Biochemist: The target is a TF-B3 domain-containing protein from Crotonoideae, or possibly one domain of it: MKFEMLFRKKLTDTDVKYRMVVPMDNYRDAFQIPEGDFSEEIDVIDMDDDSVKKFNCSKRRKGHPKPVFCKGWISFVKEKHLVAGDEVTFYKEEDETGRIRIKVQSQKIQCLLFGVDLRDAVRNATYFRQQTK

The starting binder is an antibody Fv: VH: DVQLQESGPSLVKPSQTLSLTCSVTGDSITRAYWSWIRKFPGNRLEYMGYVSYDGNTYYNPSLKSRISITRDTSKNQYYLDLNSVTTEDTATYYCANGGMEYWGQGTLVTVSA VL: DIVLTQSPATLSVTPGNSVSLSCRASQSVGDFLHWYQQKSHESPRLLIKYAKFRESGIPSRFRGRGRGTRFRLSINSVETEDFGMYFCQQKYNSHRTFGGGTKLEIK

In silico complex, binder last:
């Protein structure tokens, strides 16, 4: 009841370098965007530290393309050191006063290999790269 | 990096209002949520509430009739007011960012006659 | 309200041995459970986010696991600097409830 998952996405190279396609049909209702063409700034709360991020959400004009996050999103990717294969989950939260908040959780995701959890190895490798710069 | 520091009186009399200030450096309080937490004798932690980036608040229901969290964005400070205190409000009070990864040093407030 | 029950209340351990701390939630909190360490005269220190992800600078001997209502923090080969209080904390809702804590002490 408190949290509703809007979508979960494994990030592609395009998502981390240029823009993220928002993979949901009901984005207008979730983000409170009126019908028609739009370019809107959406407040998104980073669940790690409760900081507010501002993602520009826009629709392409042709047909039925899903919207994209571009400006603000790429800054967030860089700030969080996200790479292709990492995962984001977007939530809608209604607080006790009825306010709607859009929140994002980012996760460094690892693949199981032969039944072995590689999450520690990937996280440590990313950490060492950042520390040895 | 974000730094937080609590300030205020260390002794408050029963029935009075406990008032504390959190001074924040290294980030603007308009860019995140900001929390108050307290630790009672016996090492129990209680989340008291927050003020959000846009000034909205959440208060722990057990405190809701007595607590107020406010802010002054020009001073980059936020505040705790706890009304009608009793000796059961004796605790170490912490401010922290919304993620609670950065904490102040804490300030012990004793409520006694 | 979400209640977090930590057990045991106290764990006595000889350095070099491993321990496991339990946190149980009265309802599901998904993976929105975090672990904090607090040593005497210090502020709490975030160890683990989202049940299993270590904060930057936290040694690999700390491992979290769990989901829903049952969570554990493991410390492999306890070091003398690890003694102190350990708290779980949920951020599933605005209450942001803490558990009652486990004291880790030298045997």
């Amino acid at each position: 009841m408190k949290f509703e998952m809007l979508f979960r996405k494994k990030l592609t190279d395009t998502d981390v370098k240029y823009r993220m396609v928002v993979p949901m049909d009901n984005y207008r209702d979730a983000f409170q965007i009126p019908e028609g063409d739009f370019s809107e700034e959406i407040d998104v709360i980073d669940m790690d530290d409760d900081s507010v991020k501002k993602f520009n959400c826009s629709k392409r004009r042709k047909g039925h393309p899903k919207p994209v996050f571009c400006k603000g999103w790429i800054s967030f990717v860089k700030e969080k050191h996200l790479v292709a294969g990492d995962e984001v989950t977007f939530y809608k939260e209604e607080d006790e006063t009825g306010r709607i908040r859009i929140k994002v959780q980012s996760q460094k995701i690892q693949c199981l290999l032969f039944g072995v959890d590689l999450r520690d190895a990937v996280r440590n490798a990313t950490y060492f790269r950042q520390q040895t710069k | 990096d974000v730094q937080l520091q609590e300030s205020g009186p260390s002794l408050v009399k029963p029935s009075q209002t406990l008032s504390l200030t959190c001074s924040v450096t290294g980030d603007s309080i308009t860019r995140a949520y900001w929390s108050w937490i307290r630790k009672f004798p016996g090492n129990r932690l209680e989340y008291m509430g927050y003020v959000s980036y846009d000034g909205n608040t959440y208060y722990n229901p057990s405190l809701k009739s007595r607590i107020s969290i406010t802010r002054d964005t020009s001073k980059n400070q936020y505040y705790l007011d706890l009304n009608s205190v009793t000796t059961e409000d004796t605790a170490t009070y912490y401010c922290a960012n919304g993620g609670m990864e950065y904490w102040g040093q804490g300030t012990l407030v004793t409520v006694s006659a | 309200d979400i209640v977090l029950t930590q057990s045991p209340a106290t764990l006595s351990v000889t350095p070099g041995n491993s321990v496991s701390l339990s946190c149980r939630a009265s309802q599901s909190v998904g993976d929105f459970l975090h672990w904090y360490q607090q040593k005497s005269h210090e502020s709490p220190r975030l160890l683990i986010k989202y049940a299993k992800f270590r904060e930057s600078g936290i040694p690999s001997r700390f491992r979290g696991r769990g989901r829903g209502t049952r969570f554990r923090l493991s410390i492999n080969s306890v070091e003398t600097e690890d003694f102190g209080m350990y708290f779980c904390q949920q951020k599933y809702n605005s209450h942001r409830t803490f558990g009652g804590g486990t004291k880790l002490e030298i045997k």

Where do they meet?

Structural biologist: Mainly at the target's acidic D48, D49 and D50, the hydrophobic F3, I45 and M47, and the basic R101. H: and L: mark the binder's heavy and light chains, each numbered sequentially, and target residues have no prefix. Structures and binding outcomes alike are in silico predictions, not measurements.

Biochemist: L:F32 in CDR-L1 rests against F3, M47 and Y91. What does L:F32→D do?

Structural biologist: The design comes out far behind in the prediction. The model cannot place it reliably, probably because a carboxylate is costly to bury against that hydrophobic patch.

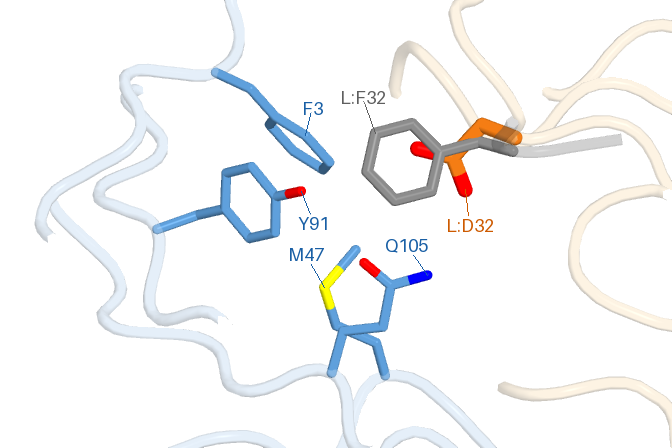
L:F32→D overlaid on the parent pose near F3, M47, Y91 and Q105, with the old side chain gray, the new one orange and target residues blue. Here and below, any dashes link polar atoms that lie close in one sampled model; the text follows the consensus of the predictions, so the two can differ.

Biochemist: And L:F32→L, against the same patch?

Structural biologist: Predicted binding is improved, and this becomes the parent sequence. Leucine keeps F3 and M47 but gives up Y91. The pose shifts, L:D31 gains a hydrogen bond to Q105, and L:R67 approaches the like-charged R8. A smaller side chain that stays hydrophobic may let the light chain settle more comfortably.

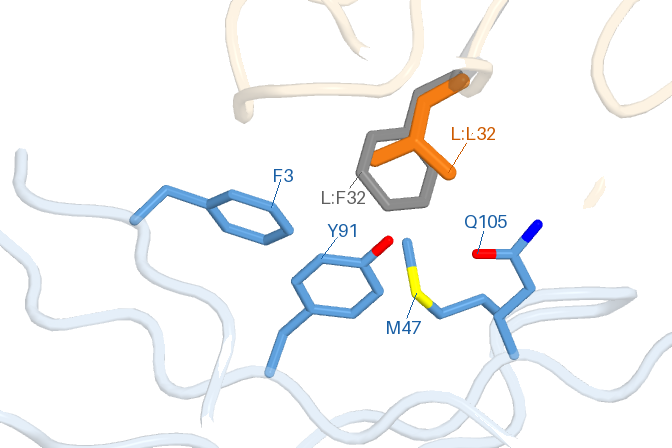
L:F32→L near F3, M47, Y91 and Q105, with the old binder overlaid on the new pose.

Biochemist: H:Y50 in CDR-H2 has no consistent contact with the target. How does H:Y50→V fare?

Structural biologist: By the model, it is much less likely to bind. Valine makes no lasting contact either. H:Y58 now meets M1 and L:S94 bonds to E93, while H:N56 loses its hydrogen bond to R99. These changes don't readily explain the drop, though the ring may support neighboring binding residues.

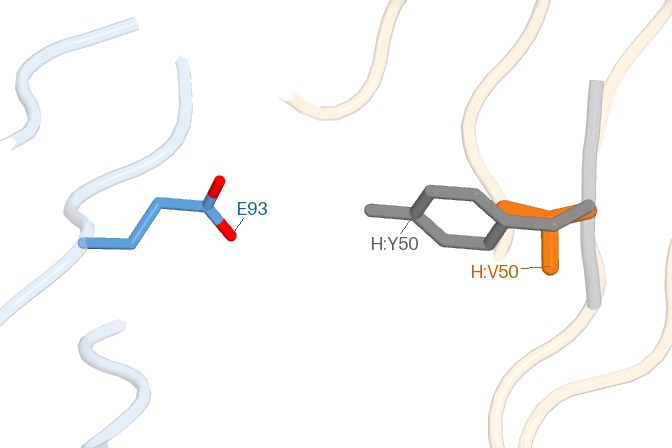
H:Y50→V with target E93.

Biochemist: What about H:M100→L in CDR-H3, where methionine also stays clear of the target?

Structural biologist: Predicted binding is essentially unchanged, so the parent sequence stays. Leucine is similarly hydrophobic and does not engage the target either.

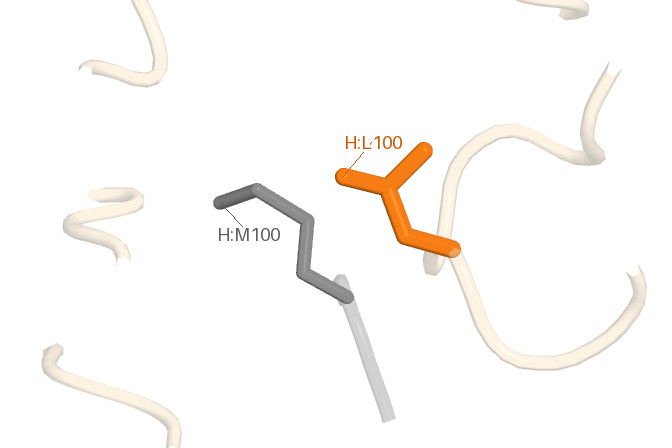
H:M100→L, with no target residue close enough to draw.

Biochemist: Now take H:A32→R with H:G98→E. The alanine in CDR-H1 lies against S51, and the glycine in CDR-H3 grazes D49 and D50.

Structural biologist: That design is far inferior by the score, and no dependable pose emerges. Arginine could crowd S51, and glutamate would bring negative charge toward the aspartates. Either swap, or both, could be responsible.

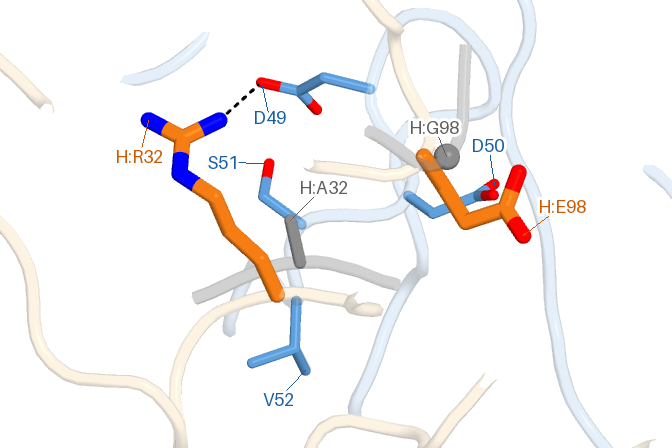
H:A32→R and H:G98→E near D49, D50, S51 and V52.

Biochemist: What about H:Y33→F with L:Y50→F? H:Y33 in CDR-H1 contacts I45 and D50, pairs backbones with D50 and hydrogen-bonds to R101. L:Y50 in CDR-L2 contacts Q105 and bonds to D48 and the backbone of M47 and D48.

Structural biologist: Predicted binding is sharply reduced. Both rings remain against the target, and the backbone pairing survives, but the other hydrogen bonds at these positions vanish. H:Y53 also loses its bond to R101, and L:K91 its bond to the M47 backbone. The hydroxyls seem to support a polar network, although this pair cannot show which matters more.

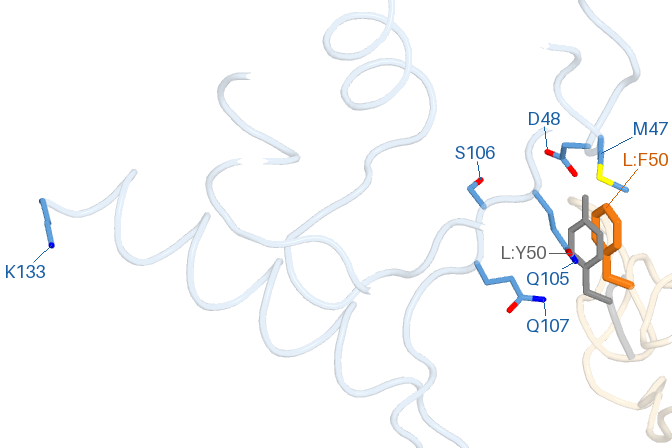
L:Y50→F near M47, D48, Q105 and Q107.

Biochemist: Suppose H:Y33→R comes with H:G99→Q. The tyrosine touches I45, D50 and R101, and the CDR-H3 glycine makes a backbone hydrogen bond with D49.

Structural biologist: The pair falls well behind in the prediction, with no trustworthy placement. Arginine would put positive charge near R101, and glutamine adds bulk where the backbones meet. Both are plausible causes.

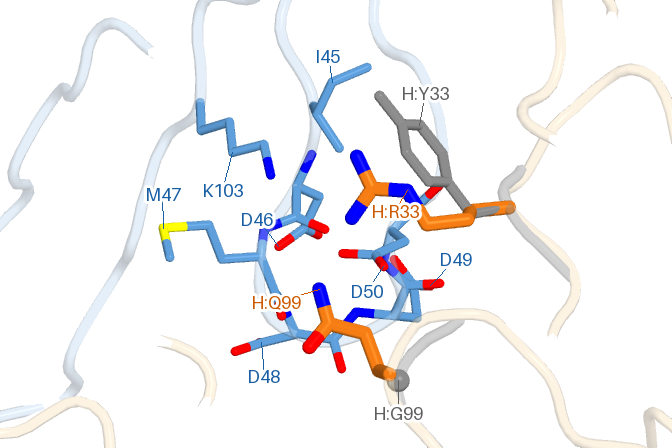
H:Y33→R and H:G99→Q overlaid on the parent pose near I45, D49, D50 and K103.

Biochemist: L:F53 in CDR-L2 leans on Q107. What happens with L:F53→Y?

Structural biologist: The prediction is about level, and the swap is not kept. Tyrosine leans on Q107 too, and its hydroxyl apparently adds little.

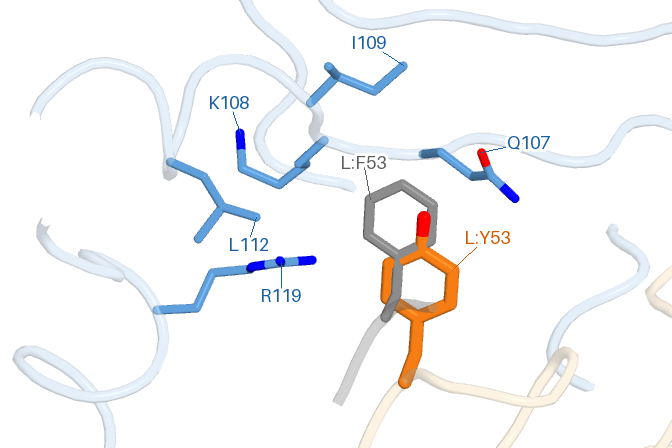
L:F53→Y near Q107, I109 and L112.

Biochemist: How about H:M100→L together with H:E101→Q in CDR-H3? The methionine has no stable target contact, and the glutamate sits against D49.

Structural biologist: This design comes out ahead in the prediction, and both swaps enter the parent sequence. Leucine still stays off the target, while glutamine keeps the D49 contact without the opposing negative charge. Since H:M100→L alone makes no real difference, relief of that repulsion is the likely reason.

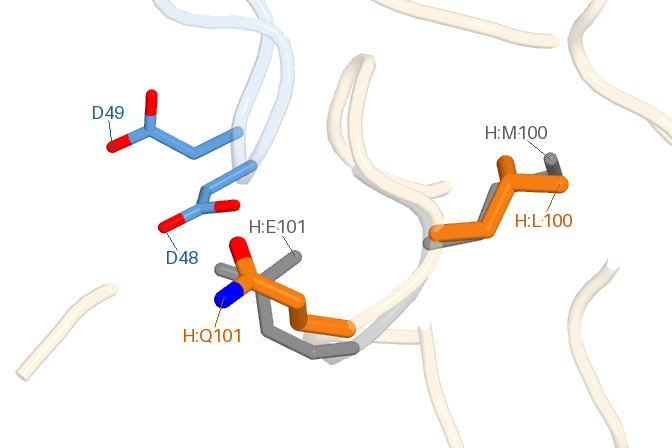
H:E101→Q and H:M100→L with target D48 and D49.

Biochemist: H:Y53 in CDR-H2 lies against I45 and V52 and hydrogen-bonds to D43 and R101. What does H:Y53→R give?

Structural biologist: A design much less likely to bind, by the model, which finds no convincing pose. Arginine might suit D43, but it would face R101 and replace a ring that covers hydrophobic surface.

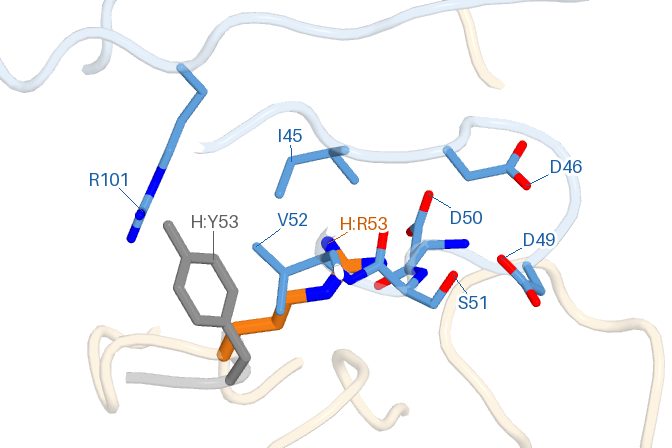
H:Y53→R overlaid on the parent pose near I45, V52 and R101.

Biochemist: Its neighbor H:D54 forms a salt bridge with R101. And H:D54→Y?

Structural biologist: Predicted binding is greatly reduced, and the complex has no well-defined arrangement. Tyrosine cannot supply the negative charge, and its bulk may fit poorly beside R101.

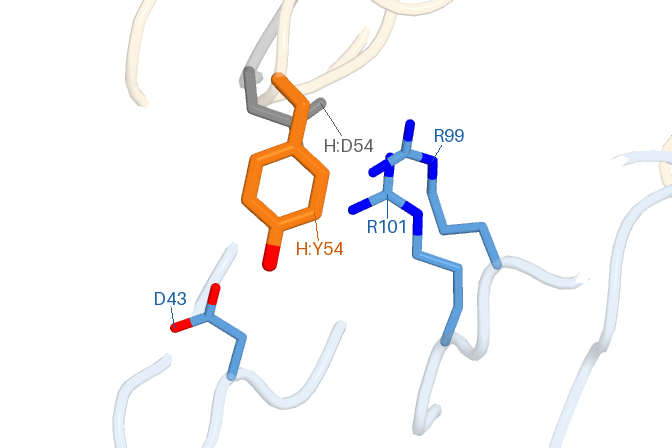
H:D54→Y overlaid on the parent pose near D43, R99 and R101.

Biochemist: Consider H:Y33→R with L:K91→T. The tyrosine contacts I45, D50 and R101, while the CDR-L3 lysine forms a salt bridge with D50 and bonds to the M47 backbone.

Structural biologist: By the score it is markedly inferior, and its placement is uncertain. Threonine is uncharged and probably too short to do the lysine's job. With the tyrosine gone too, D50 has its partners altered in both chains, so neither swap can be singled out.

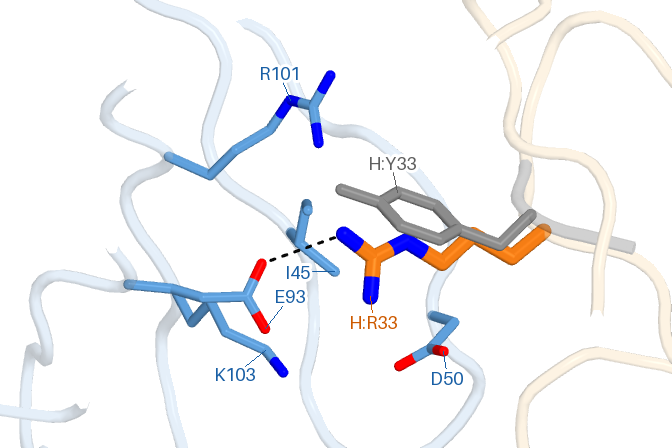
H:Y33→R near I45, D50, E93, R101 and K103.

Biochemist: H:S52 in CDR-H2 only brushes R101. How does H:S52→T do?

Structural biologist: It is more likely to bind, by the model, and becomes the parent sequence. Threonine also just brushes R101. Elsewhere, H:Q101 gains a hydrogen bond to the D48 backbone and L:S94 one to E93, while H:Y33 loses its bond to R101. The added methyl may adjust the loop's packing, but its own contacts don't explain the gain.

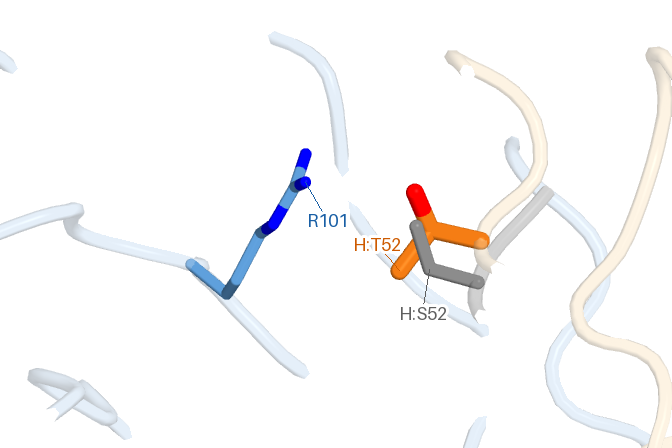
H:S52→T beside target R101.

Biochemist: What about H:G99→I, at the glycine whose backbone bonds to D49?

Structural biologist: That puts the design far behind in the prediction. Isoleucine presses against D48, D49 and D50, the backbone bond disappears and the pose shifts. H:Q101 loses its hold on D48 and D49, L:D31 loses its bond to Q105, and L:K91 nears the like-charged K103. A branched hydrophobic side chain seems to obstruct close approach to this acidic loop.

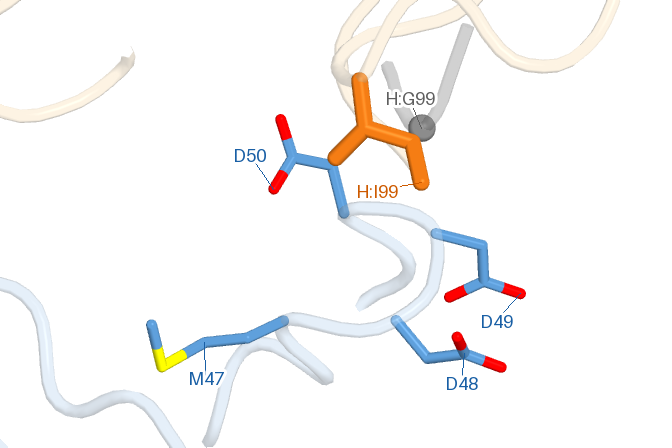
H:G99→I near M47, D48, D49 and D50.

Biochemist: And H:G99→Y with L:K52→Q? The glycine has that D49 bond, and the CDR-L2 lysine has no regular target partner.

Structural biologist: Predicted binding is again heavily reduced. Tyrosine contacts M47, D48 and D49 and makes a backbone hydrogen bond to D50, while L:Q52 stays off the target. The backbone pairing with D49 goes, along with the H:Q101 contacts and the salt bridge from L:K49 to D48. The resemblance to isoleucine suggests crowding, though the light-chain swap may contribute.

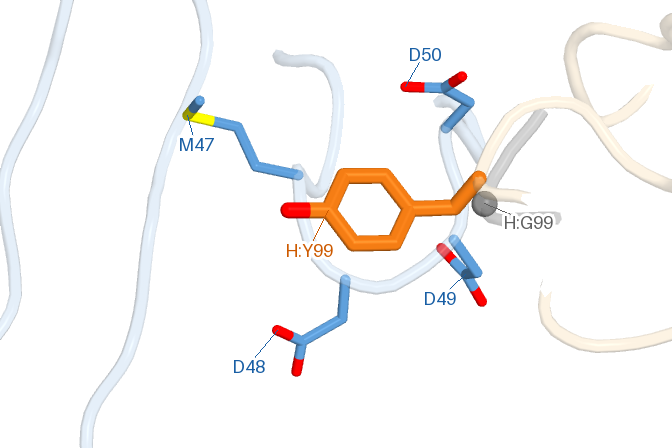
H:G99→Y near M47, D48, D49 and D50.

Biochemist: What of H:Y33→R with L:K52→V? In this parent sequence the tyrosine rests on I45 and D50 and pairs backbones with D50, and the lysine still has no partner.

Structural biologist: The design is far inferior by the score, with no credible pose. Every design containing H:Y33→R fares this way, which casts suspicion on trading the ring for a positive charge near R101 and K103. That swap never appears alone, however.

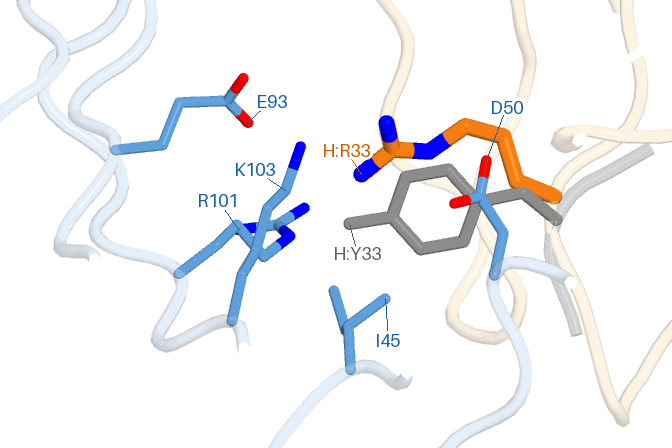
H:Y33→R with target I45, D50, E93, R101 and K103.

Biochemist: Which design is best overall?

Structural biologist: The one carrying L:F32→L, H:M100→L, H:E101→Q and H:S52→T. It comes out far ahead of the start in the prediction, and the model is confident of its interface. Its sequence is: VH: DVQLQESGPSLVKPSQTLSLTCSVTGDSITRAYWSWIRKFPGNRLEYMGYVTYDGNTYYNPSLKSRISITRDTSKNQYYLDLNSVTTEDTATYYCANGGLQYWGQGTLVTVSA VL: DIVLTQSPATLSVTPGNSVSLSCRASQSVGDLLHWYQQKSHESPRLLIKYAKFRESGIPSRFRGRGRGTRFRLSINSVETEDFGMYFCQQKYNSHRTFGGGTKLEIK

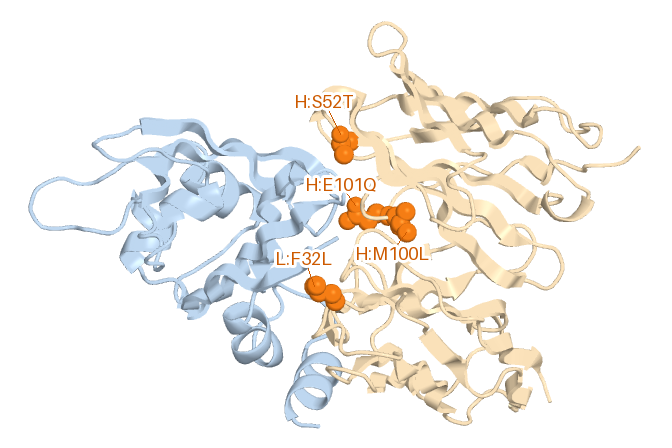
The whole final complex, with the target pale blue, the binder pale orange and side chains that differ from the start as orange spheres.

Biochemist: So what does this target want from a binder?

Structural biologist: The predictions favor a close fit to the acidic loop, with glycine at H:99 pairing backbones with D49 and neutral glutamine at H:101 beside it. In the best model, L:K49 supplies positive charge to D48, L:K91 and L:R96 do so for D50, and L:Y50 adds hydrogen bonds around M47 and D48.

Around I45 and R101, they favor tyrosines at H:33 and H:53, aspartate at H:54 and threonine over serine at H:52. The F3 and M47 patch suits a hydrophobic L:32, with leucine preferred to phenylalanine. H:100 and L:53 tolerate the conservative swaps tried.

They disfavor negative charge at L:32 or against D49, bulk at H:99, arginine in place of the ring at H:53 and probably H:33, and removing the H:33 and L:50 hydroxyls together. They also favor keeping tyrosine at H:50, even though it has no steady contact with the target.